The starting design is an antibody Fv of 229 residues, set against the B5 domain of the phenylalanine--tRNA ligase beta subunit from Anaplasma marginale. All structures and binding effects here are computed rather than measured.

Target: SEGRVISFNPDSVGVIGSVEIEREEILRILTALGFDVNADKDRQWEVSVPSWRLADVRSSFDVVEEVLRMHGYDKVQE

Starting design: VH: EVKLVESGGGLVKPGGSLKLSCAASGFTFSSYHMSWVRQSPEKRLEWVAEVTQGGGKQYYPDTVTGRFTISRDNAKNILYLEMSSLRSEDTAMYYCTRNIQSFDSLGTFEYWGQGTLVTVSA VL: DILLTQSPASLSASVGETVTITCRASENVDYLLAWYQQKQGKSPQLLVYNADILAEGVPSRFSGSGSDTQFSLKINTLQPEDFGTYYCQHSYGSPLTFGGGTKLEIK

In silico complex, binder last:
């Protein structure tokens, strides 16, 4: 099967979530969730979706929502 | 109605400094990324600065890095551009822009002001 | 830096004609390309973003197309208010860059 690569602007996380979040934290969260992230471009990161997530991570909006969900969870545990 | 009004342009000698202002109204200023875009006398457009909605992160091209500083005052709804070490190549009409609030296109300039002219001449 | 090359640099056309302007990127910019219109003496205005989405209030005679490195702006049935200069701009990477412009003049 073919994998999925999603391109998104990491600044979208802060805009959509109305939160301050560092790009380093966004990268940490996505990596921890099993995504492979190419952050070579400043404005558009490429995210390879792991095979077990292909059904529910289909767009850049889904990627941003995953980060926001985990960001909220991490704040509670801190 | 969205309004962006630039001011602060003028004539300056090479090596000089200027601070541009952009008064914003008609929208929730603190919810949008804002940018400065300039247009040379030859009509070339060049993006020169962007700032996030909260002011926490700024972006610049290499042509102005270290010389230009973008900032914003969300309490007063004003966007600023501080320019130093000005060169003749910086001569341009400087436009204040509001970046589109689209999930995929944050680097697109949705609304533009009328511009303020900066002339750098020996 | 990603270079955007517009063609033609200038174009003469009559009211009622249909014209197409192209923009080629030196690197893949996906669909992250915008088009702006600048009328004589005015600031630019957004026409199209994400390659083919019309900005609010833009007439349907404008349409954008393309992806990756090849993009077009088509203007059907030119009106007197459409004459001016058109610029493409990508938002894929830093720096954000514009094309050199296409001047559309009355024949």
């Amino acid at each position: 099967s073919e994998g999925r690569v999603i391109s998104f602007n990491p600044d979208s996380v802060g805009v959509i979530g109305s939160v301050e979040i560092e790009r380093e934290e966004i990268l940490r969260i996505l990596t921890a969730l099993g995504f492979d992230v190419n952050a070579d471009k400043d404005r558009q990161w490429e995210v390879s979706v792991p095979s077990w997530r292909l059904a529910d991570v289909r767009s850049s909006f889904d990627v941003v929502e995953e980060v926001l969900r985990m960001h909220g969870y991490d704040k509670v545990q801190e | 109605e969205v309004k962006l009004v630039e001011s602060g342009g003028g004539l300056v000698k090479p090596g000089g400094s200027l601070k541009l202002s952009c008064a914003a109204s008609g929208f929730t200023f603190s919810s949008y990324h804002m940018s400065w875009v300039r247009q040379s006398p030859e009509k070339r457009l060049e993006w020169v600065a962007e700032v996030t909605q909260g002011g926490g992160k700024q972006y610049y091209p290499d042509t102005v890095t270290g010389r230009f500083t973008i900032s914003r005052d969300n309490a007063k709804n004003i966007l600023y551009l501080e320019m130093s070490s000005l060169r003749s190549e910086d001569t341009a009409m400087y436009y204040c822009t509001r970046n589109i609030q689209s999930f995929d296109s944050l680097g697109t300039f949705e609304y533009w002001g009328q511009g303020t002219l900066v002339t750098v001449s020996a | 830096d990603i270079l955007l090359t517009q063609s033609p640099a200038s174009l003469s056309a009559s009211v009622g004609e249909t014209v197409t302007i192209t923009c080629r990127a030196s690197e893949n910019v996906d669909y992250l390309l915008a088009w702006y219109q600048q009328k004589q003496g005015k600031s630019p205005q957004l026409l199209v973003y994400n390659a083919d989405i019309l900005a609010e209030g833009v007439p349907s005679r404008f349409s954008g197309s393309g992806s990756d490195t090849q993009f077009s702006l088509k203007i059907n049935t030119l009106q007197p208010e459409d004459f001016g200069t058109y610029y493409c701009q990508h938002s894929y990477g830093s720096p954000l860059t514009f094309g050199g412009g296409t001047k559309l003049e009355i024949k």

Residues are numbered sequentially along each chain, not by an antibody scheme. In CDR-H3, heavy-chain Phe103 rests on a largely hydrophobic helical patch formed by target Ser12, Ile16, Ser60, Phe61 and Val64. Heavy-chain His33, Gln53, Gln101 and Leu106 gather around target Val15. The light chain covers the polar target loop from Lys41 to Gln44, whose Arg43 also forms a salt bridge with heavy-chain Glu50. Each variant is built on the baseline, the best design so far.

Carrying heavy-chain E50Q/light-chain L96Q, the binder is greatly impaired in predicted binding relative to the baseline. Both original side chains meet target Arg43, the glutamate by charge and the leucine by packing. Losing the salt bridge is a plausible cost, but the variant cannot be placed reliably, so its contacts are unknown.

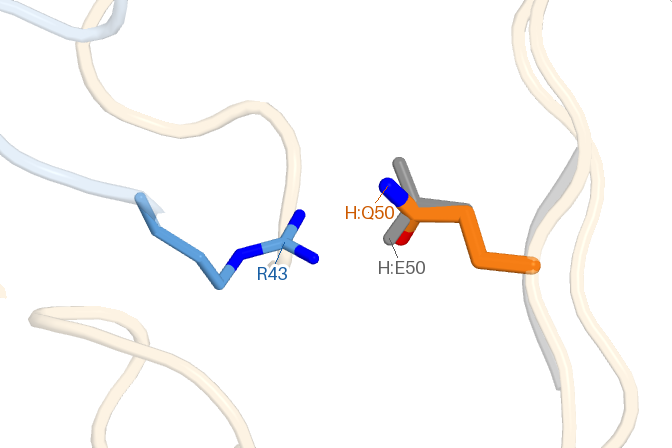
Heavy-chain E50Q, overlaid on the earlier pose beside target Arg43, with the old side chain gray, the new one orange and target residues blue. The close-ups each come from a single predicted structure, whose polar contacts are dashed; a bond that most other predictions lack is treated as absent in the text.

According to the prediction, heavy-chain F103P makes the binder better at holding the target. Proline keeps the packing against target Ile16, Ser60, Phe61 and Val64, and its backbone forms a hydrogen bond with that of target Asn9, which heavy-chain Leu106 now reaches too. The compact, rigid ring may let the loop settle closer. This variant becomes the baseline.

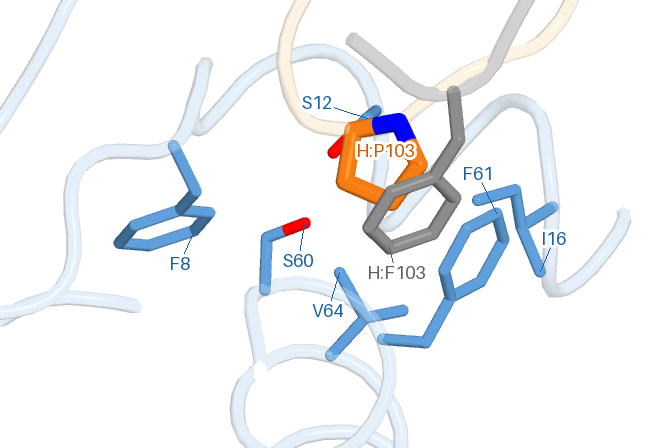
Heavy-chain F103P among target Phe8, Ser12, Ile16, Ser60, Phe61 and Val64.

In the model, the heavy-chain L106I/light-chain L32Y variant seems to bind less strongly than the baseline. Heavy-chain Leu106 lies against target Asn9, Asp11 and Ser12, and light-chain Leu32 against target Gln44. Altered branching or added bulk might fit poorly, but there is no dependable pose to show it.

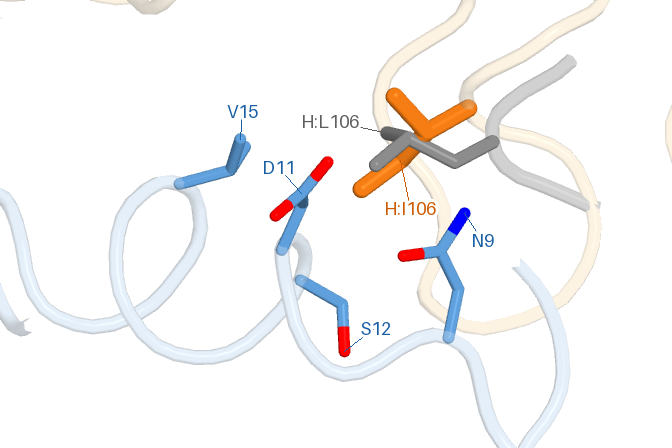
Heavy-chain L106I with target Asn9, Asp11, Ser12 and Val15.

It seems that light-chain S94H/L96E, placed in the baseline, is highly unfavorable to predicted binding. The original serine hydrogen-bonds to target Asp42, and the leucine leans on target Arg43. The variant's placement is uncertain, though a new carboxylate might be repelled by target Asp42 or heavy-chain Glu50.

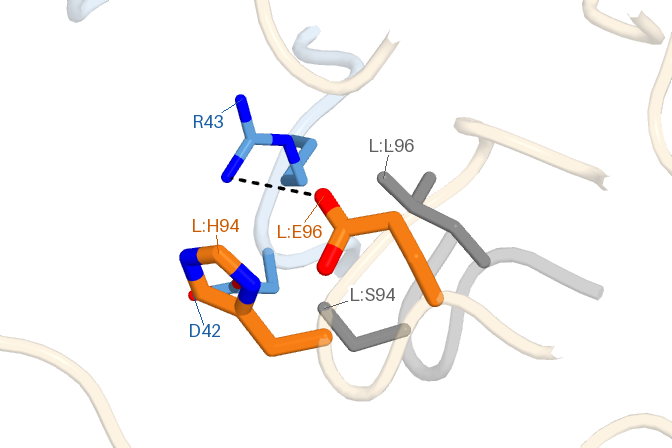
Light-chain S94H/L96E with target Asp42 and Arg43.

With heavy-chain G107L/light-chain Y92H, computed binding falls below that of the baseline. The new leucine reaches target Arg43, but light-chain Leu96 loses that contact and light-chain Ser94 loses its bond to target Asp42. Histidine also gives up the tyrosine's packing against target Lys41. The new contacts may simply displace better ones.

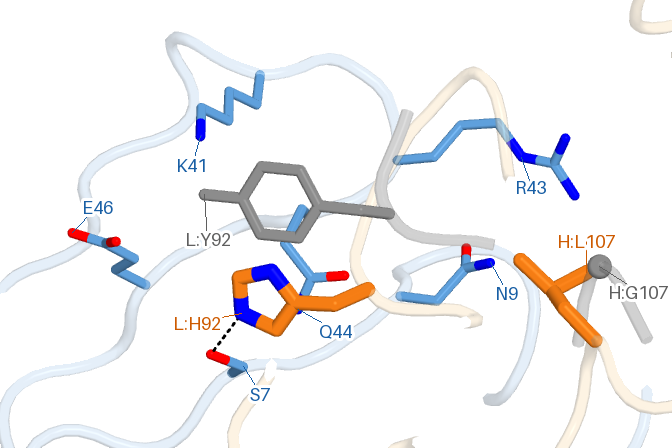
Heavy-chain G107L/light-chain Y92H with target Ser7, Asn9, Lys41, Arg43, Gln44 and Glu46.

The prediction is that heavy-chain Y59L leaves the binder no better or worse at holding the target. Leucine cannot make the tyrosine's hydrogen bond to target Asp11 and only grazes target Arg43. A new backbone hydrogen bond between light-chain Ser94 and target Asp42 may compensate. The baseline keeps its tyrosine.

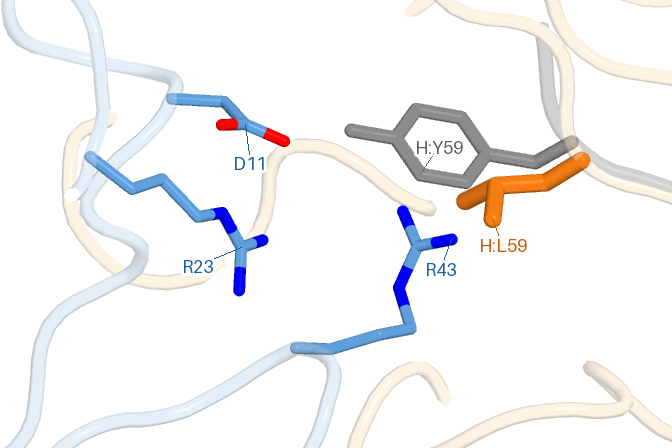
Heavy-chain Y59L near target Asp11, Arg23 and Arg43.

The light-chain S94N variant is expected to bind about as strongly as the baseline. Serine's hydrogen bond to target Asp42 gives way to one from asparagine to target Arg43, with packing against both residues. This looks like an even trade, and the change is not adopted.

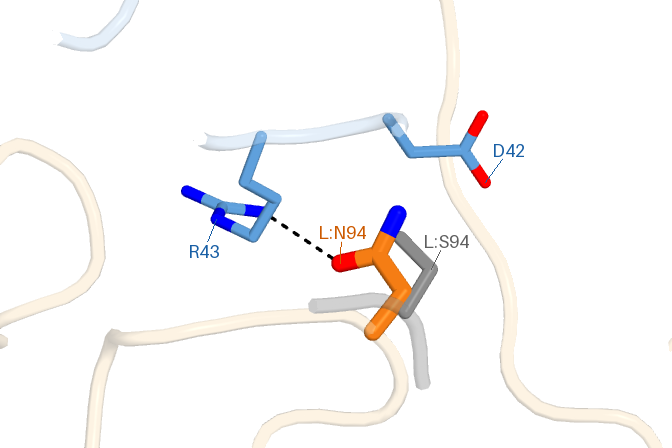
Light-chain S94N beside target Asp42 and Arg43.

Placed in the baseline, heavy-chain D104N/light-chain G93N seems inconsequential for modelled binding. Where the aspartate only rests against target Ser60, heavy-chain Asn104 hydrogen-bonds to target Gln44, Ser60 and the Ser7 backbone. Light-chain Asn93 reaches target Lys41 and the Asp42 backbone, as glycine does not. These extra bonds may only repay the cost of stripping water from polar groups, and the baseline stands.

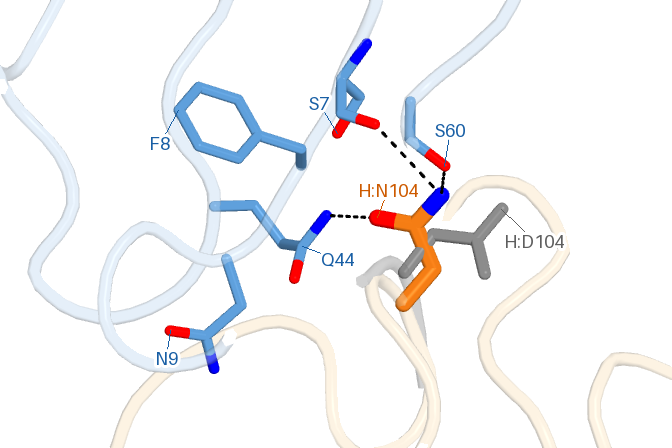
Heavy-chain D104N with target Ser7, Phe8, Asn9, Gln44 and Ser60.

Carrying light-chain G93D/S94N, the binder is improved in predicted binding over the baseline. The aspartate lies against target Lys41 and hydrogen-bonds to the backbone of target Asp42, despite that residue's like charge. The asparagine again bonds to target Arg43. Since S94N alone is neutral, the gain appears to need G93D, either by itself or in partnership. Both changes are carried forward.

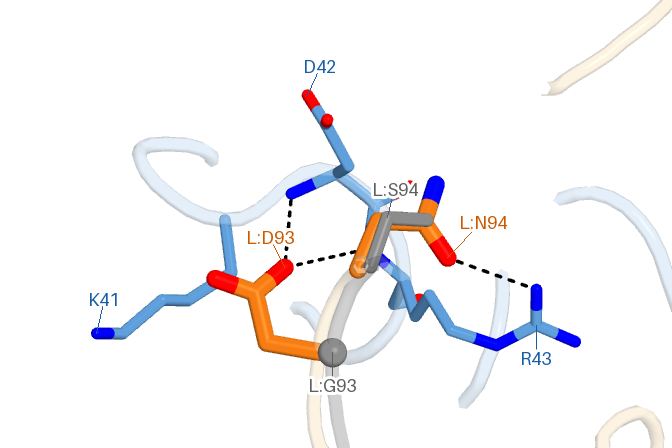
Light-chain G93D/S94N along target Lys41, Asp42 and Arg43.

According to the prediction, light-chain D93Q neither tightens nor loosens the binder's hold. Glutamine only brushes the target loop, giving up the aspartate's packing and hydrogen bond but also its repulsion with target Asp42. Light-chain Asn94 gains a backbone hydrogen bond to that residue. The effects may cancel, and the aspartate stays.

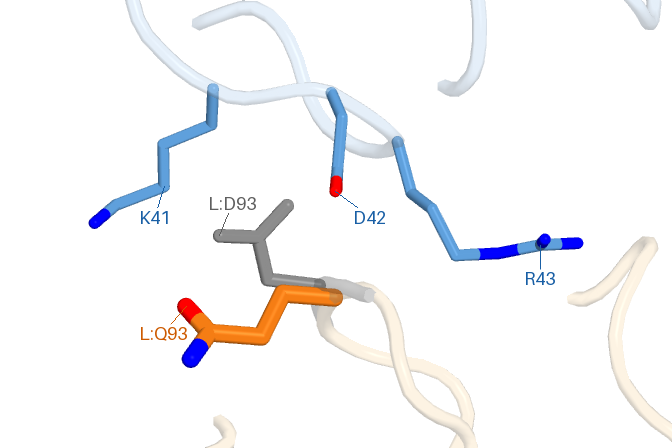
Light-chain D93Q with target Lys41, Asp42 and Arg43.

As modelled, the light-chain D93N variant seems to bind about as strongly as the baseline. Asparagine preserves the packing against target Lys41 and bonds to the backbones of target Asp42 and Arg43. The baseline is unchanged, but its negative charge here appears dispensable.

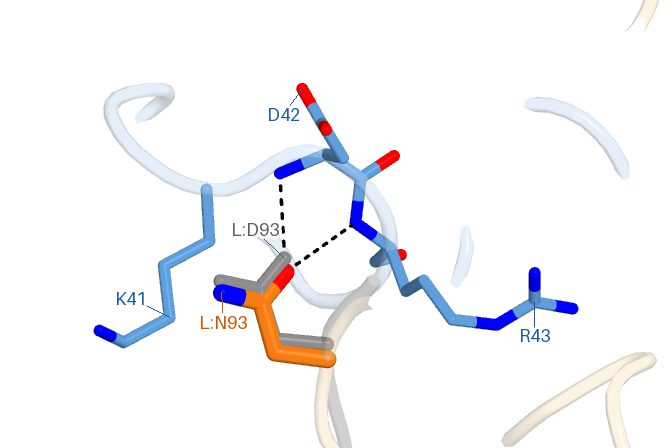
Light-chain D93N beside target Lys41, Asp42 and Arg43.

It seems that heavy-chain D104W/light-chain N94Q is unfavorable to computed binding. Tryptophan touches target Ser60 and Phe61, while heavy-chain Pro103 loses both, along with its backbone bond to target Asn9. The large ring may push its neighbor out of place. The longer glutamine also misses the asparagine's bond to target Arg43, so either change could be responsible.

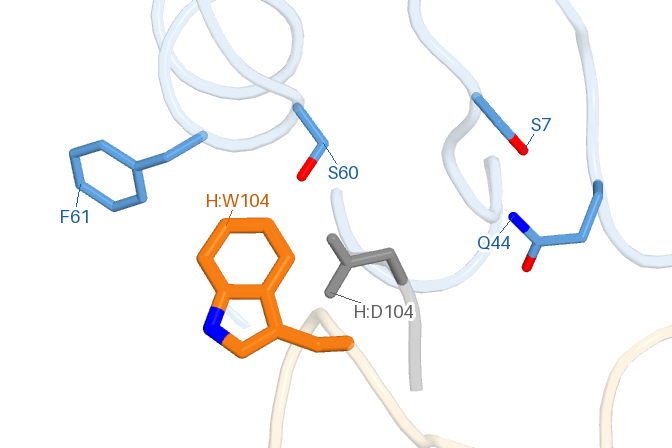
Heavy-chain D104W with target Ser7, Gln44, Ser60 and Phe61.

With heavy-chain Q101P, predicted binding rises above that of the baseline. Proline makes less contact with target Val15 than glutamine does, so its own contacts do not explain the gain. Heavy-chain Pro103 now reaches target Ser12, suggesting that a stiffer CDR-H3 presents its tip better. The change joins the baseline.

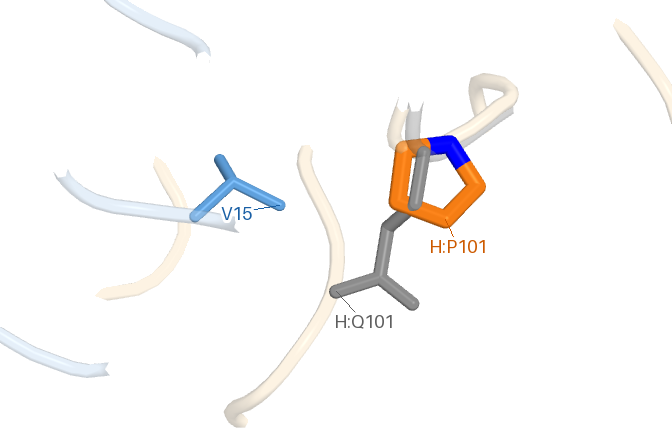
Heavy-chain Q101P next to target Val15.

By the prediction, heavy-chain S102D/light-chain L96Y makes the binder much worse at holding the target. Tyrosine keeps the leucine's contact with target Arg43 and adds a hydrogen bond, while the aspartate, replacing a marginally engaged serine, finds no consistent partner. Heavy-chain Pro103 loses target Asn9, Ser12 and Ser60. Accommodating the tyrosine may shift the binder at the expense of CDR-H3.

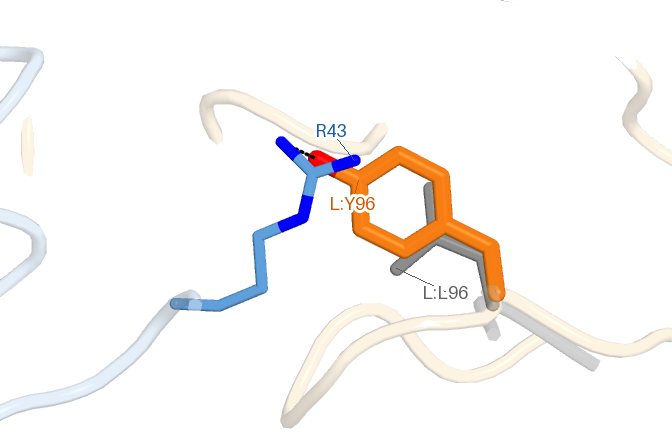
Light-chain L96Y beside target Arg43.

The heavy-chain S102D/light-chain Y92I variant is expected to bind more strongly than the baseline. Here the aspartate rests against target Phe61. Isoleucine drops the tyrosine's hydrogen bond to target Glu46, keeps the backbone pairing with target Gln44 and adds packing against target Lys41. The backbone of heavy-chain Pro103 also bonds to target Gln44. Both changes are kept, though neither is tested alone. Their success points to L96Y as the likelier problem in the preceding variant.

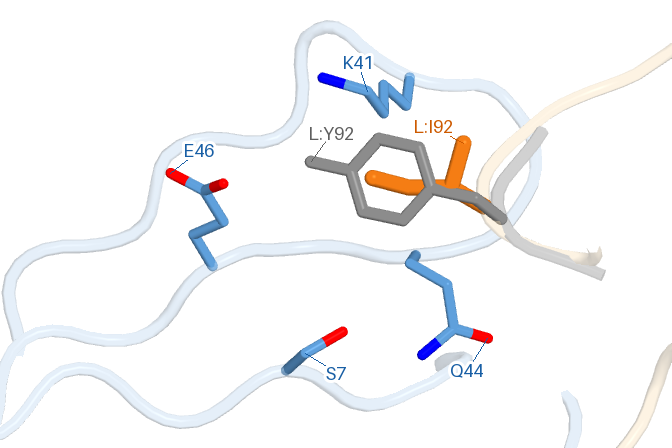
Light-chain Y92I with target Ser7, Lys41, Gln44 and Glu46.

Introduced into the baseline, heavy-chain H33F/P101A seems strongly unfavorable to predicted binding. Phenylalanine meets target Asp11 and Val15 just as histidine does, and alanine, like proline, hardly reaches the target. The losses lie elsewhere: heavy-chain Gln53 and Pro103 no longer bond to the backbones of target Gly14 and Asn9, and heavy-chain Asp102 leaves target Phe61. A looser CDR-H3 could explain this, but H33F may contribute.

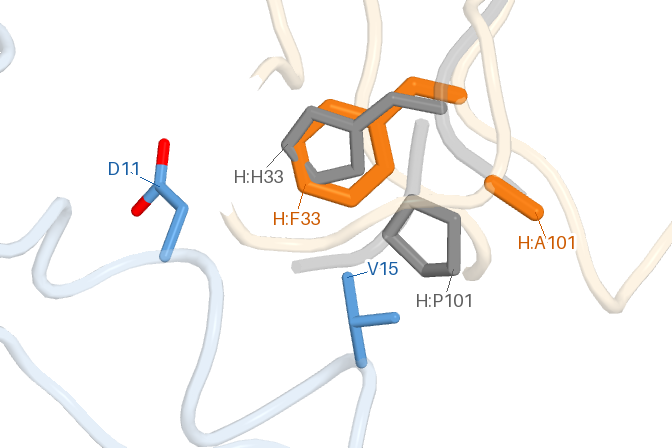
Heavy-chain H33F/P101A with target Asp11 and Val15.

Carrying heavy-chain P103F/light-chain I92M, the binder is severely impaired in modelled binding relative to the baseline. The restored phenylalanine still contacts target Ile16, Phe61 and Val64, but lacks the proline's backbone bonds to target Asn9 and Gln44. Methionine packs much as isoleucine does, yet loses the backbone pairing with target Gln44. Hydrophobic contact alone appears to be a poor substitute for these bonds.

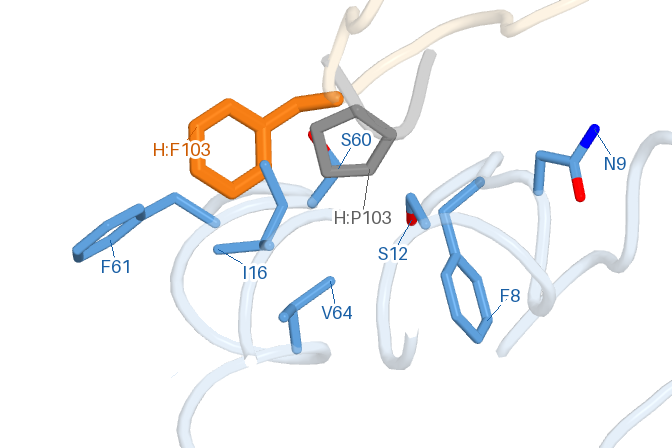
Heavy-chain P103F among target Phe8, Asn9, Ser12, Ile16, Ser60, Phe61 and Val64.

According to the prediction, heavy-chain D104Q/light-chain I92H makes the binder far worse at holding the target. Glutamine keeps the contact with target Ser60 and adds a bond to the target Ser7 backbone. Histidine retains only target Lys41, so the isoleucine's packing and backbone pairing with target Gln44 disappear, as does the bond from heavy-chain Pro103 to that residue. Releasing target Gln44 is a plausible cause.

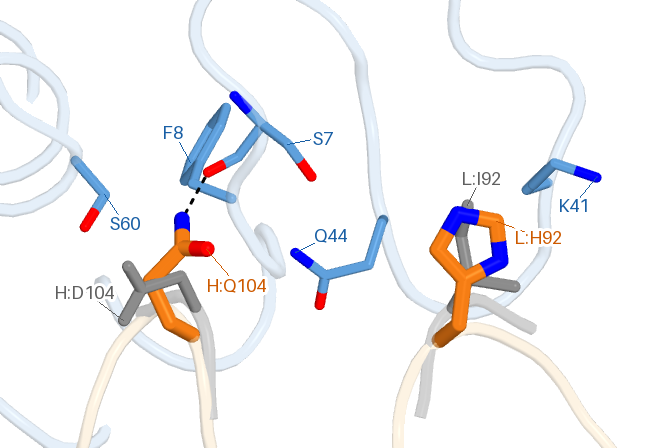
Heavy-chain D104Q/light-chain I92H with target Ser7, Phe8, Lys41, Gln44 and Ser60.

The best design overall carries heavy-chain Q101P/S102D/F103P and light-chain Y92I/G93D/S94N. It is predicted to bind far better than the starting design, and its interface is modelled with confidence.

Final design: VH: EVKLVESGGGLVKPGGSLKLSCAASGFTFSSYHMSWVRQSPEKRLEWVAEVTQGGGKQYYPDTVTGRFTISRDNAKNILYLEMSSLRSEDTAMYYCTRNIPDPDSLGTFEYWGQGTLVTVSA VL: DILLTQSPASLSASVGETVTITCRASENVDYLLAWYQQKQGKSPQLLVYNADILAEGVPSRFSGSGSDTQFSLKINTLQPEDFGTYYCQHSIDNPLTFGGGTKLEIK

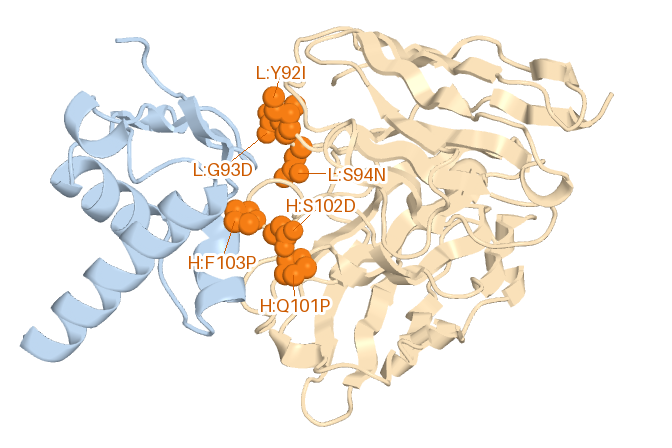
The final complex, with the target pale blue, the binder pale orange and side chains that differ from the start as orange spheres.

For this target, the predictions favor compact side chains that pack while letting the two backbones pair. The clearest case is heavy-chain Pro103, which covers the patch around target Ile16, Phe61 and Val64 and bonds to the target Asn9 backbone. Proline is also favored at heavy-chain position 101, probably for loop shape. On the target's polar loop, the favored arrangement is aliphatic light-chain Ile92 against target Gln44 (introduced together with heavy-chain Asp102), a polar but not necessarily charged residue at light-chain position 93, and light-chain Asn94 bonded to target Arg43.

The predictions also favor keeping acidic heavy-chain Glu50 and aliphatic light-chain Leu96 around target Arg43, and heavy-chain His33 and Leu106 around target Asp11, although the evidence for each comes only from paired changes. With the same caution, they disfavor polar or aromatic replacements at light-chain position 96, histidine at light-chain position 92 and larger residues at heavy-chain position 104. Extra side-chain hydrogen bonds often bring no predicted gain, whereas every variant seen to lose the backbone pairing with target Asn9 or Gln44 fares worse.